The binder covers a patch on a bacterial transporter, possibly one domain of it, where the exposed edge of a β-strand runs beside a helix. Nonpolar side chains line the groove between them, and charged ones sit around its rim.

Target sequence: MADSVYRVTELIGTSTESWEKAAQNAIQTAASSVRDLRIAEIEKSDLVIEDGQVTAYRVRLSLSFKYDSGS

Starting design, an 88-residue minibinder: SRKSDLRIKLGGYDINDEEVAEELKRLAKRVVKEQLGDDLLSVDVNVSFNDDNSIEIDAEYEVSNDDVNDTDVLIAVLLAAMRFLRSR

Folding the sequences together gives this model.
Amino acid sequence: MADSVYRVTELIGTSTESWEKAAQNAIQTAASSVRDLRIAEIEKSDLVIEDGQVTAYRVRLSLSFKYDSGS
Amino acid sequence: SRKSDLRIKLGGYDINDEEVAEELKRLAKRVVKEQLGDDLLSVDVNVSFNDDNSIEIDAEYEVSNDDVNDTDVLIAVLLAAMRFLRSR
Repeated sequence: MADSVYRVTELIGTSTESWEKAAQNAIQTAASSVRDLRIAEIEKSDLVIEDGQVTAYRVRLSLSFKYDSGS
Repeated sequence: SRKSDLRIKLGGYDINDEEVAEELKRLAKRVVKEQLGDDLLSVDVNVSFNDDNSIEIDAEYEVSNDDVNDTDVLIAVLLAAMRFLRSR
């Protein structure tokens, strides 16, 4: 990558369905207010367990949005 | 035309297999082509395995149309890679 500045946002996405959906939910939410997402890093994936049952899938991720000088 | 790049890094995968890297490269190229269709002029993908149990997918692509949503491309590649790696 060329010399660039990125805005970095760390999020936890959740889903009752899958880790993929959890990641998608987080990215779509962040991208609704910040543009030019270029880098996504999945840091950790885990589960919420209540009474011996999986109740949620969680993904911790770091998103980097390219800071644009504009034009 | 314009060039774009994206990077996906996936931690928690203790995989260091050249065959897996080639499969991921083919998958990412296919997904980019599916997302962009005729707007895609070129795509190059590299896959690396890092010492910290992370897998890095770097894609550079060129498109003929400035309307392309690079975020949608990134999401599609990320989800496909996650599904592929989980199935192993």

The structures and all changes in binding are computed predictions, with no measurement to confirm them.

The binder's first strand pairs with the target's edge strand, with backbone hydrogen bonds from binder R7, K9 and G11 to target R38, A40 and I42. The binder's second helix lies alongside, presenting L74, I75, L78, L79 and M82 to the target, while its R86 rests on target W19 and forms a salt bridge with target E20. Each variant is made from the running best, initially this design, and all substitutions are in the binder.

## Variant 1

Between the starting design and D5→S + M82→A + R83→A + R86→Q, the better predicted binder is by far the starting design. There, binder M82 lies against target W19, E20, A23 and I42, both arginines meet E20, and binder D5 only grazes the target. The variant has no reliable docking position. Losing the methionine's bulk and the positive charges near E20 is a likely cause, though the effects cannot be separated.

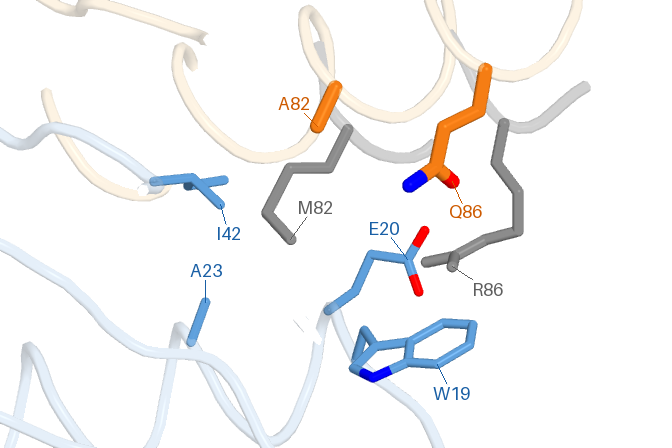
Binder M82→A and R86→Q, with old side chains in gray, new ones in orange, and target W19, E20, A23 and I42 in blue. Only one of the repeated predictions is pictured each time, with dashes for its possible hydrogen bonds; some don't hold up in repeat predictions, and the text doesn't count them.

## Variant 2

With T71→I on the binder, predicted affinity falls far below that of the running best. The threonine, on the second helix, touches target L37, and isoleucine keeps that contact and adds target A31. Extra nonpolar packing would ordinarily help, so the contacts do not explain this loss.

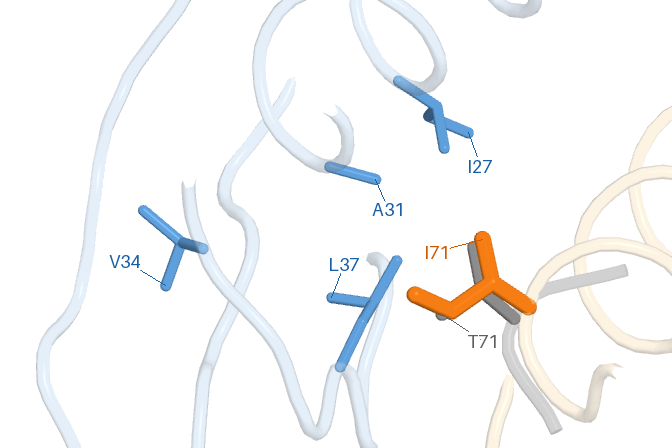
Binder T71→I beside target I27, A31, V34 and L37.

## Variant 3

Once I75→A + L79→K + R83→E is in the sequence, affinity is expected to be much lower. Binder position 75 nearly loses touch with target I27, as does position 79 with target E20 and Q24. Binder E83 still meets E20, but now sets acid against acid. Thinner packing and repulsion probably outweigh the contacts that binder T71 and L78 pick up.

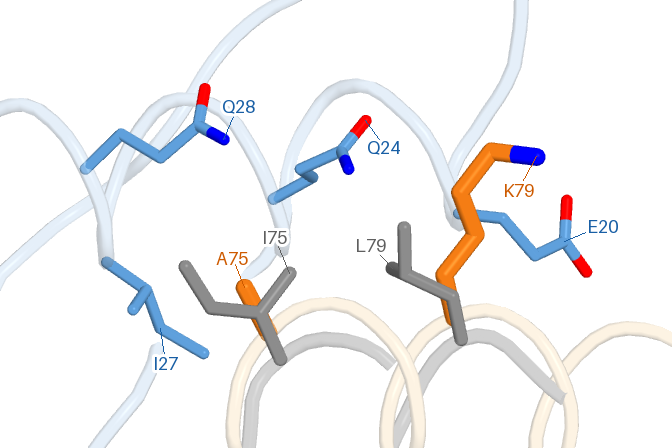
Binder L79→K and I75→A with target E20, Q24, I27 and Q28.

## Variant 4

The modelled grip of L6→V + L74→Q + I75→E + L78→K is far looser than before. In the running best, binder L6 makes little contact, but L74 covers target L37, R38 and I39, binder I75 meets target I27, and binder L78 meets target I42. The variant cannot be placed with confidence, plausibly because burying polar and charged groups in this greasy groove means stripping away their water.

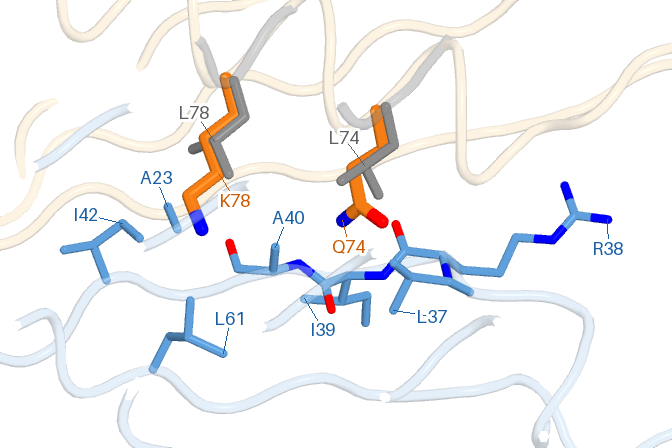
Binder L74→Q and L78→K, laid onto the earlier design's pose, near target L37, R38, I39 and I42.

## Variant 5

Of the running best and G11→H, the variant is predicted to bind better. Glycine offers only backbone hydrogen bonding to target I42. Histidine preserves this, lies against target E41 and E43, and hydrogen-bonds to E41. A polar ring able to donate a hydrogen bond seems well suited to this acidic stretch of strand. The substitution is carried forward.

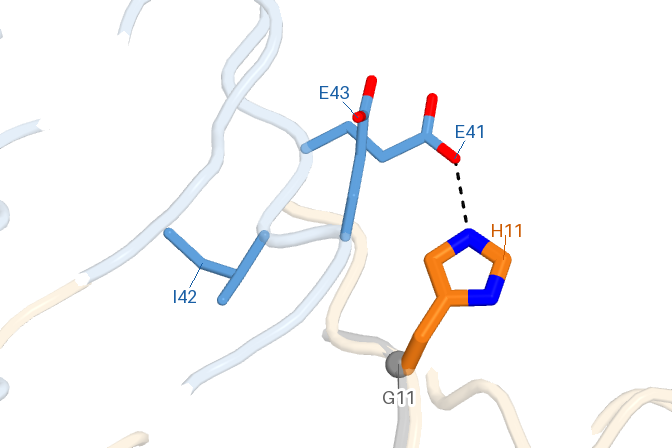
Binder G11→H next to target E41, I42 and E43.

## Variant 6

Putting I8→V + I75→E + L78→F + R83→V on the binder decreases computed affinity relative to the running best. Binder F78 reaches beyond target I42 to A23, I27, A40 and L61, and binder E75 hydrogen-bonds to target Q24 and Q28. The two valines keep their predecessors' contacts. The richer interface does not account for the loss, which might reflect a partly buried glutamate, a crowded ring or the missing positive charge near target E20.

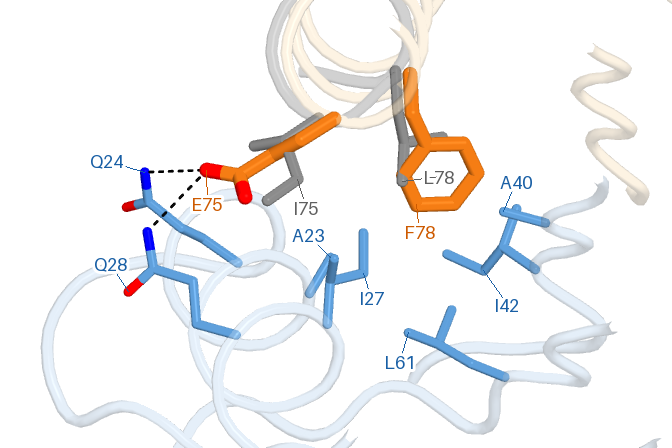
Binder L78→F and I75→E among target A23, Q24, I27, Q28 and I42.

## Variant 7

With L74→P in the sequence, predicted affinity is about unchanged. Proline stays against target L37 and R38 but gives up I39. Elsewhere, binder S4, Y61 and D70 gain hydrogen bonds to target R38, while binder R86 slips off target W19. These shifts may roughly cancel, and the running best keeps its leucine.

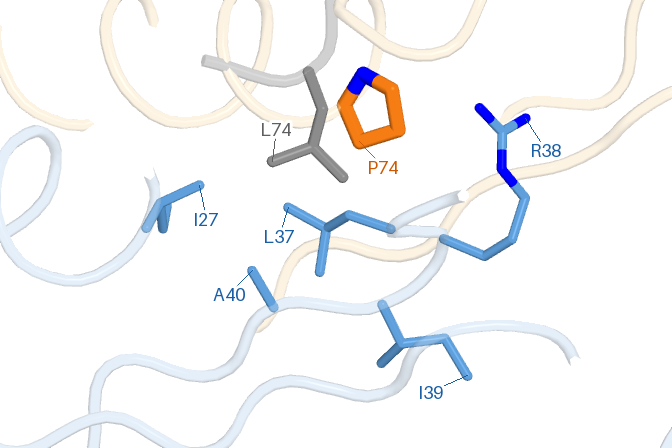
Binder L74→P with target L37, R38 and I39.

## Variant 8

The I8→V + V32→I + E60→A variant is predicted to hold the target more tightly than before. Binder position 8 only brushes target A40 with either side chain, and positions 32 and 60, in the binder's first helix and third strand, make no lasting contact. Binder M82 regains the packing against target I42 that it had at the start. A subtle adjustment of the binder's fold could be responsible, but no single substitution can be credited. All three are carried forward.

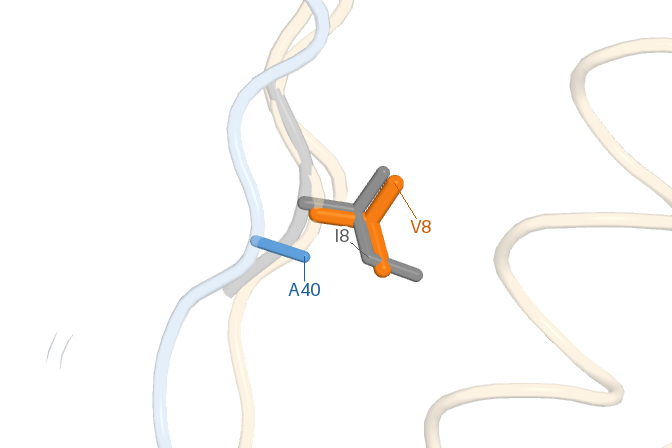
Binder I8→V near target A40.

## Variant 9

Set against I75→N + M82→I + R83→K, the running best is much the stronger predicted binder. Binder N75 scarcely reaches target Q24 and I27, where isoleucine sits snugly. Binder I82 retains target E20 but loses W19, A23 and I42, while binder K83 stays on E20. A short, branched side chain apparently lacks methionine's reach, and weaker packing at both 75 and 82 may explain the drop.

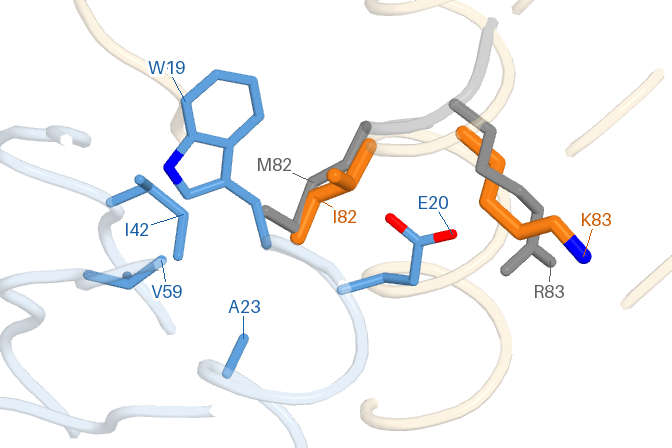
Binder M82→I and R83→K facing target W19, E20, A23 and I42.

## Variant 10

With L6→I + T71→P + L74→E + R86→K on the binder, computed affinity drops sharply from the running best. No dependable bound arrangement emerges. Binder L6 and T71 have only glancing contacts to lose, but proline could disturb the second helix. Glutamate at 74 brings a charge to a site beside target L37 and I39, and lysine at 86 lacks arginine's flat face for packing against target W19.

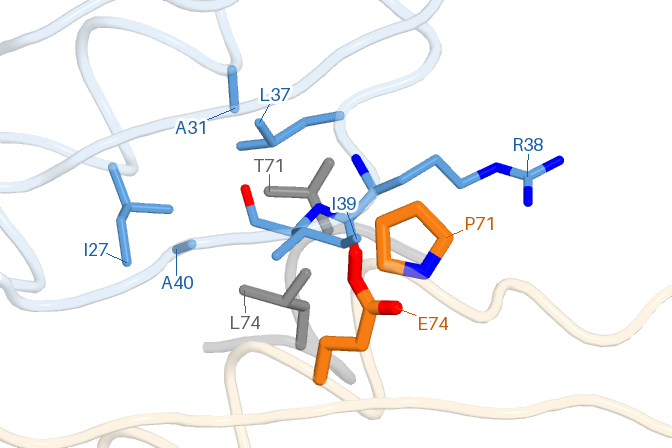
Binder L74→E and T71→P with target I27, A31, L37, R38 and I39.

## Variant 11

Once K9→T + H11→L + L74→E + R83→K is introduced, expected affinity is far lower. The complex is too uncertain for new contacts to be read. On chemical grounds, threonine removes a positive charge beside target E41, and leucine cannot make histidine's hydrogen bond to that residue. Binder K83 conserves its charge, while E74 again replaces nonpolar packing with an acid.

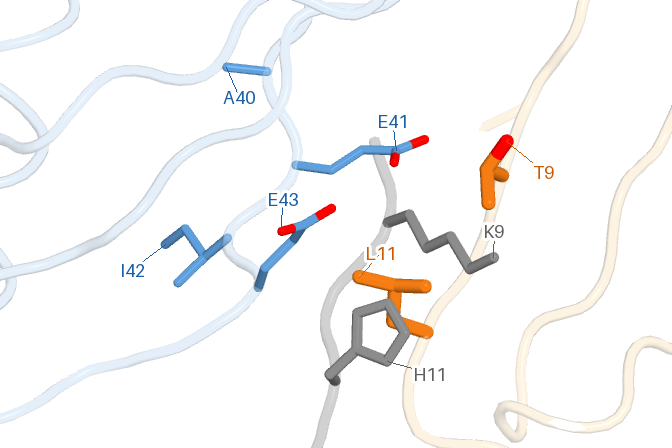
Binder H11→L and K9→T along target A40, E41, I42 and E43.

## Variant 12

For T71→V + L79→A + M82→F + R83→N, the modelled hold on the target is much weaker than before. Binder F82 keeps target W19 and I42 and reaches V59, but leaves E20 and A23. Binder A79 loses target Q24, and the salt bridge from binder D5 to target R38 disappears. Binder V71 settles on target A31 and binder N83 gains a backbone hydrogen bond with target E20, apparently too little to compensate.

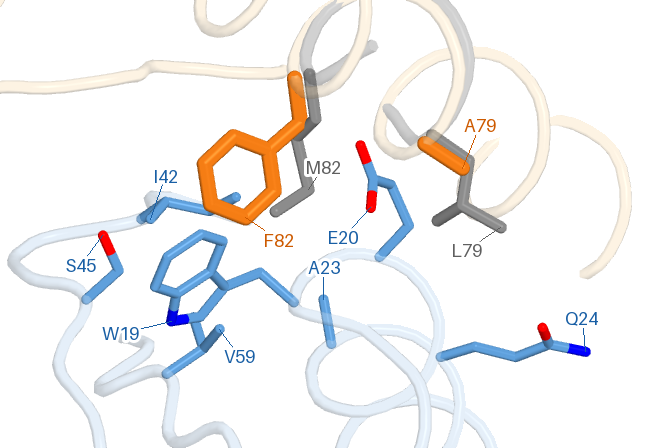
Binder M82→F and L79→A near target W19, E20, Q24, I42 and V59.

## Variant 13

Between the running best and L6→F + E19→K + E23→R + L79→V, the predictions favor the variant. Binder F6 lies against target R38, which leucine only skims, and an aromatic ring is a natural partner for arginine. Binder K19 and R23 make no persistent contact, though their charge may suit the acidic target from a distance. Binder V79 keeps target E20 but loses Q24.

Packing is also lost between binder L74 and target R38 and I39, and between binder M82 and target I42, so the contacts explain the gain only in part. All four substitutions are carried forward.

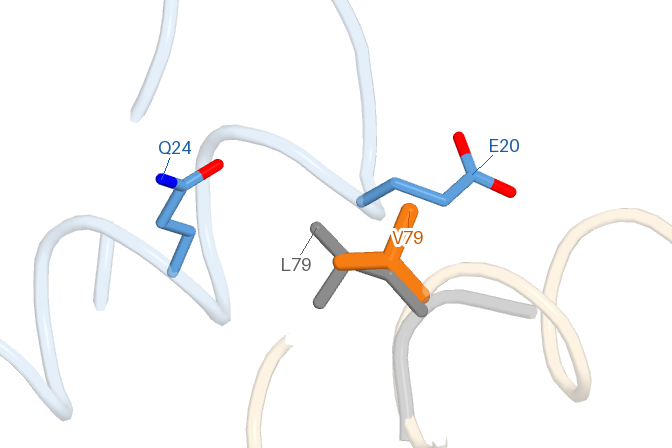
Binder L79→V beside target E20 and Q24.

## Variant 14

Placing D5→W + L10→W + L74→W + R86→H on the binder greatly reduces predicted affinity relative to the running best. The tryptophans all find partners: binder W5 on target R38 and I39, binder W10 on target I42, and binder W74 across target I27, L37, R38 and A40. However, the salt bridges made by binder D5 and R86 give way to hydrogen bonds, and binder L78 comes off I42. The bulky rings may spoil the fit, even though binder D70 forms a new salt bridge to R38.

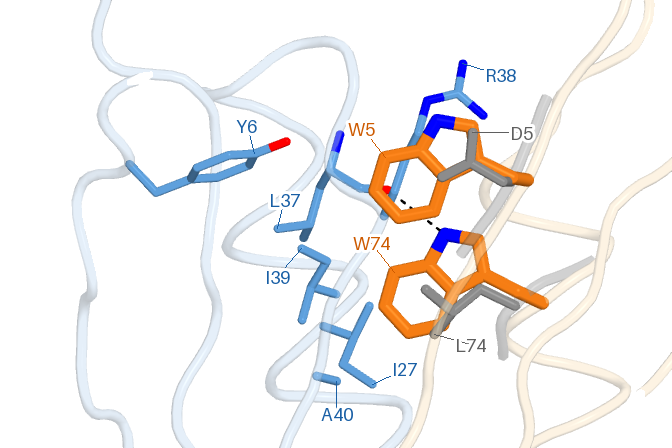
Binder L74→W and D5→W with target I27, L37, R38, I39 and A40.

## Variant 15

With V8→Y + L10→W + I75→F + M82→R in place, affinity is expected to fall steeply. The variant finds no convincing position on the target. Three larger aromatic residues may crowd the binder's strand and helix, and arginine brings a charge to where binder M82 nestles against target W19, E20 and A23. Any of these could contribute.

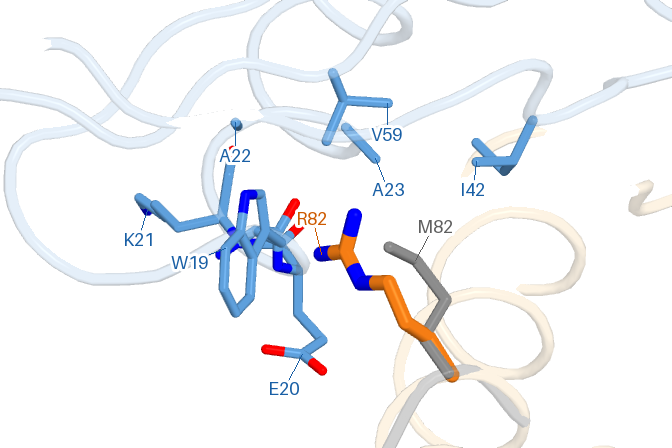
Binder M82→R near target W19, E20, A23 and I42.

## Variant 16

The computed grip of L74→W + I75→S + M82→Y is far looser than that of the running best. Despite its size, binder W74 hardly meets target L37. Binder S75 keeps target I27 but loses Q24 and Q28, and binder Y82 trades target A23 for I42 and V59. Redistributing bulk along the helix probably seats it less well.

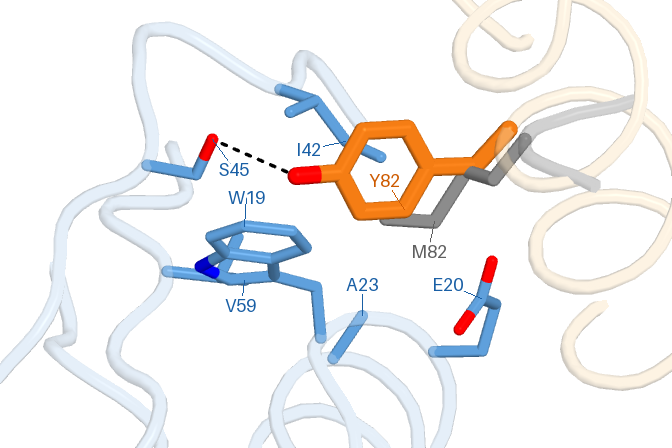
Binder M82→Y among target W19, E20, A23, I42 and V59.

## The final design

The overall best is variant 13, predicted to bind far better than the start. It carries L6→F + I8→V + G11→H + E19→K + E23→R + V32→I + E60→A + L79→V.

Final sequence: SRKSDFRVKLHGYDINDEKVAERLKRLAKRVIKEQLGDDLLSVDVNVSFNDDNSIEIDAAYEVSNDDVNDTDVLIAVLVAAMRFLRSR

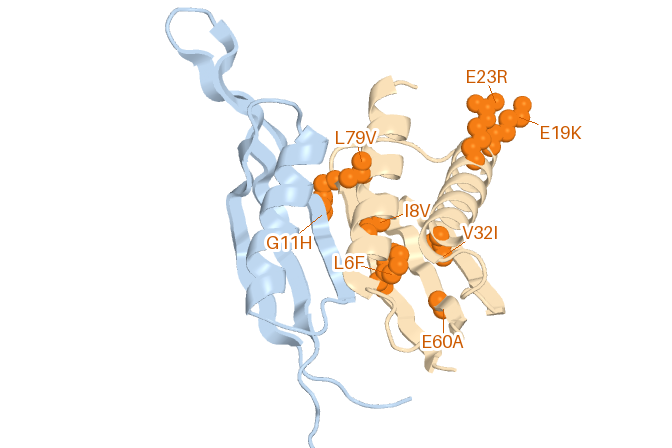
The final complex, with the target pale blue, the binder pale orange and side chains that differ from the start as orange spheres.

## What this target wants

The predictions favor a binder strand paired with the target's edge through the backbone of positions 7, 9 and 11. Histidine at 11, facing target E41 and E43, is the only gain traced to a single substitution. Near target R38, the favored design has an aspartate at 5 and an aromatic ring at 6.

On the binder's helix, they favor medium-sized nonpolar side chains at 74, 75, 78 and 79, a flexible methionine at 82 against target W19 and A23, and arginines at 83 and 86 beside target E20. There is some latitude, since proline is tolerated at 74 and the best design has valine at 79.

Most of the evidence on what to avoid comes from combined substitutions, with isoleucine at 71 the only isolated loss. With that caution, the predictions argue against polar or charged residues on the helix's nonpolar face, against replacing binder M82 or R86, and against filling the groove with large aromatic rings, even where they add contacts.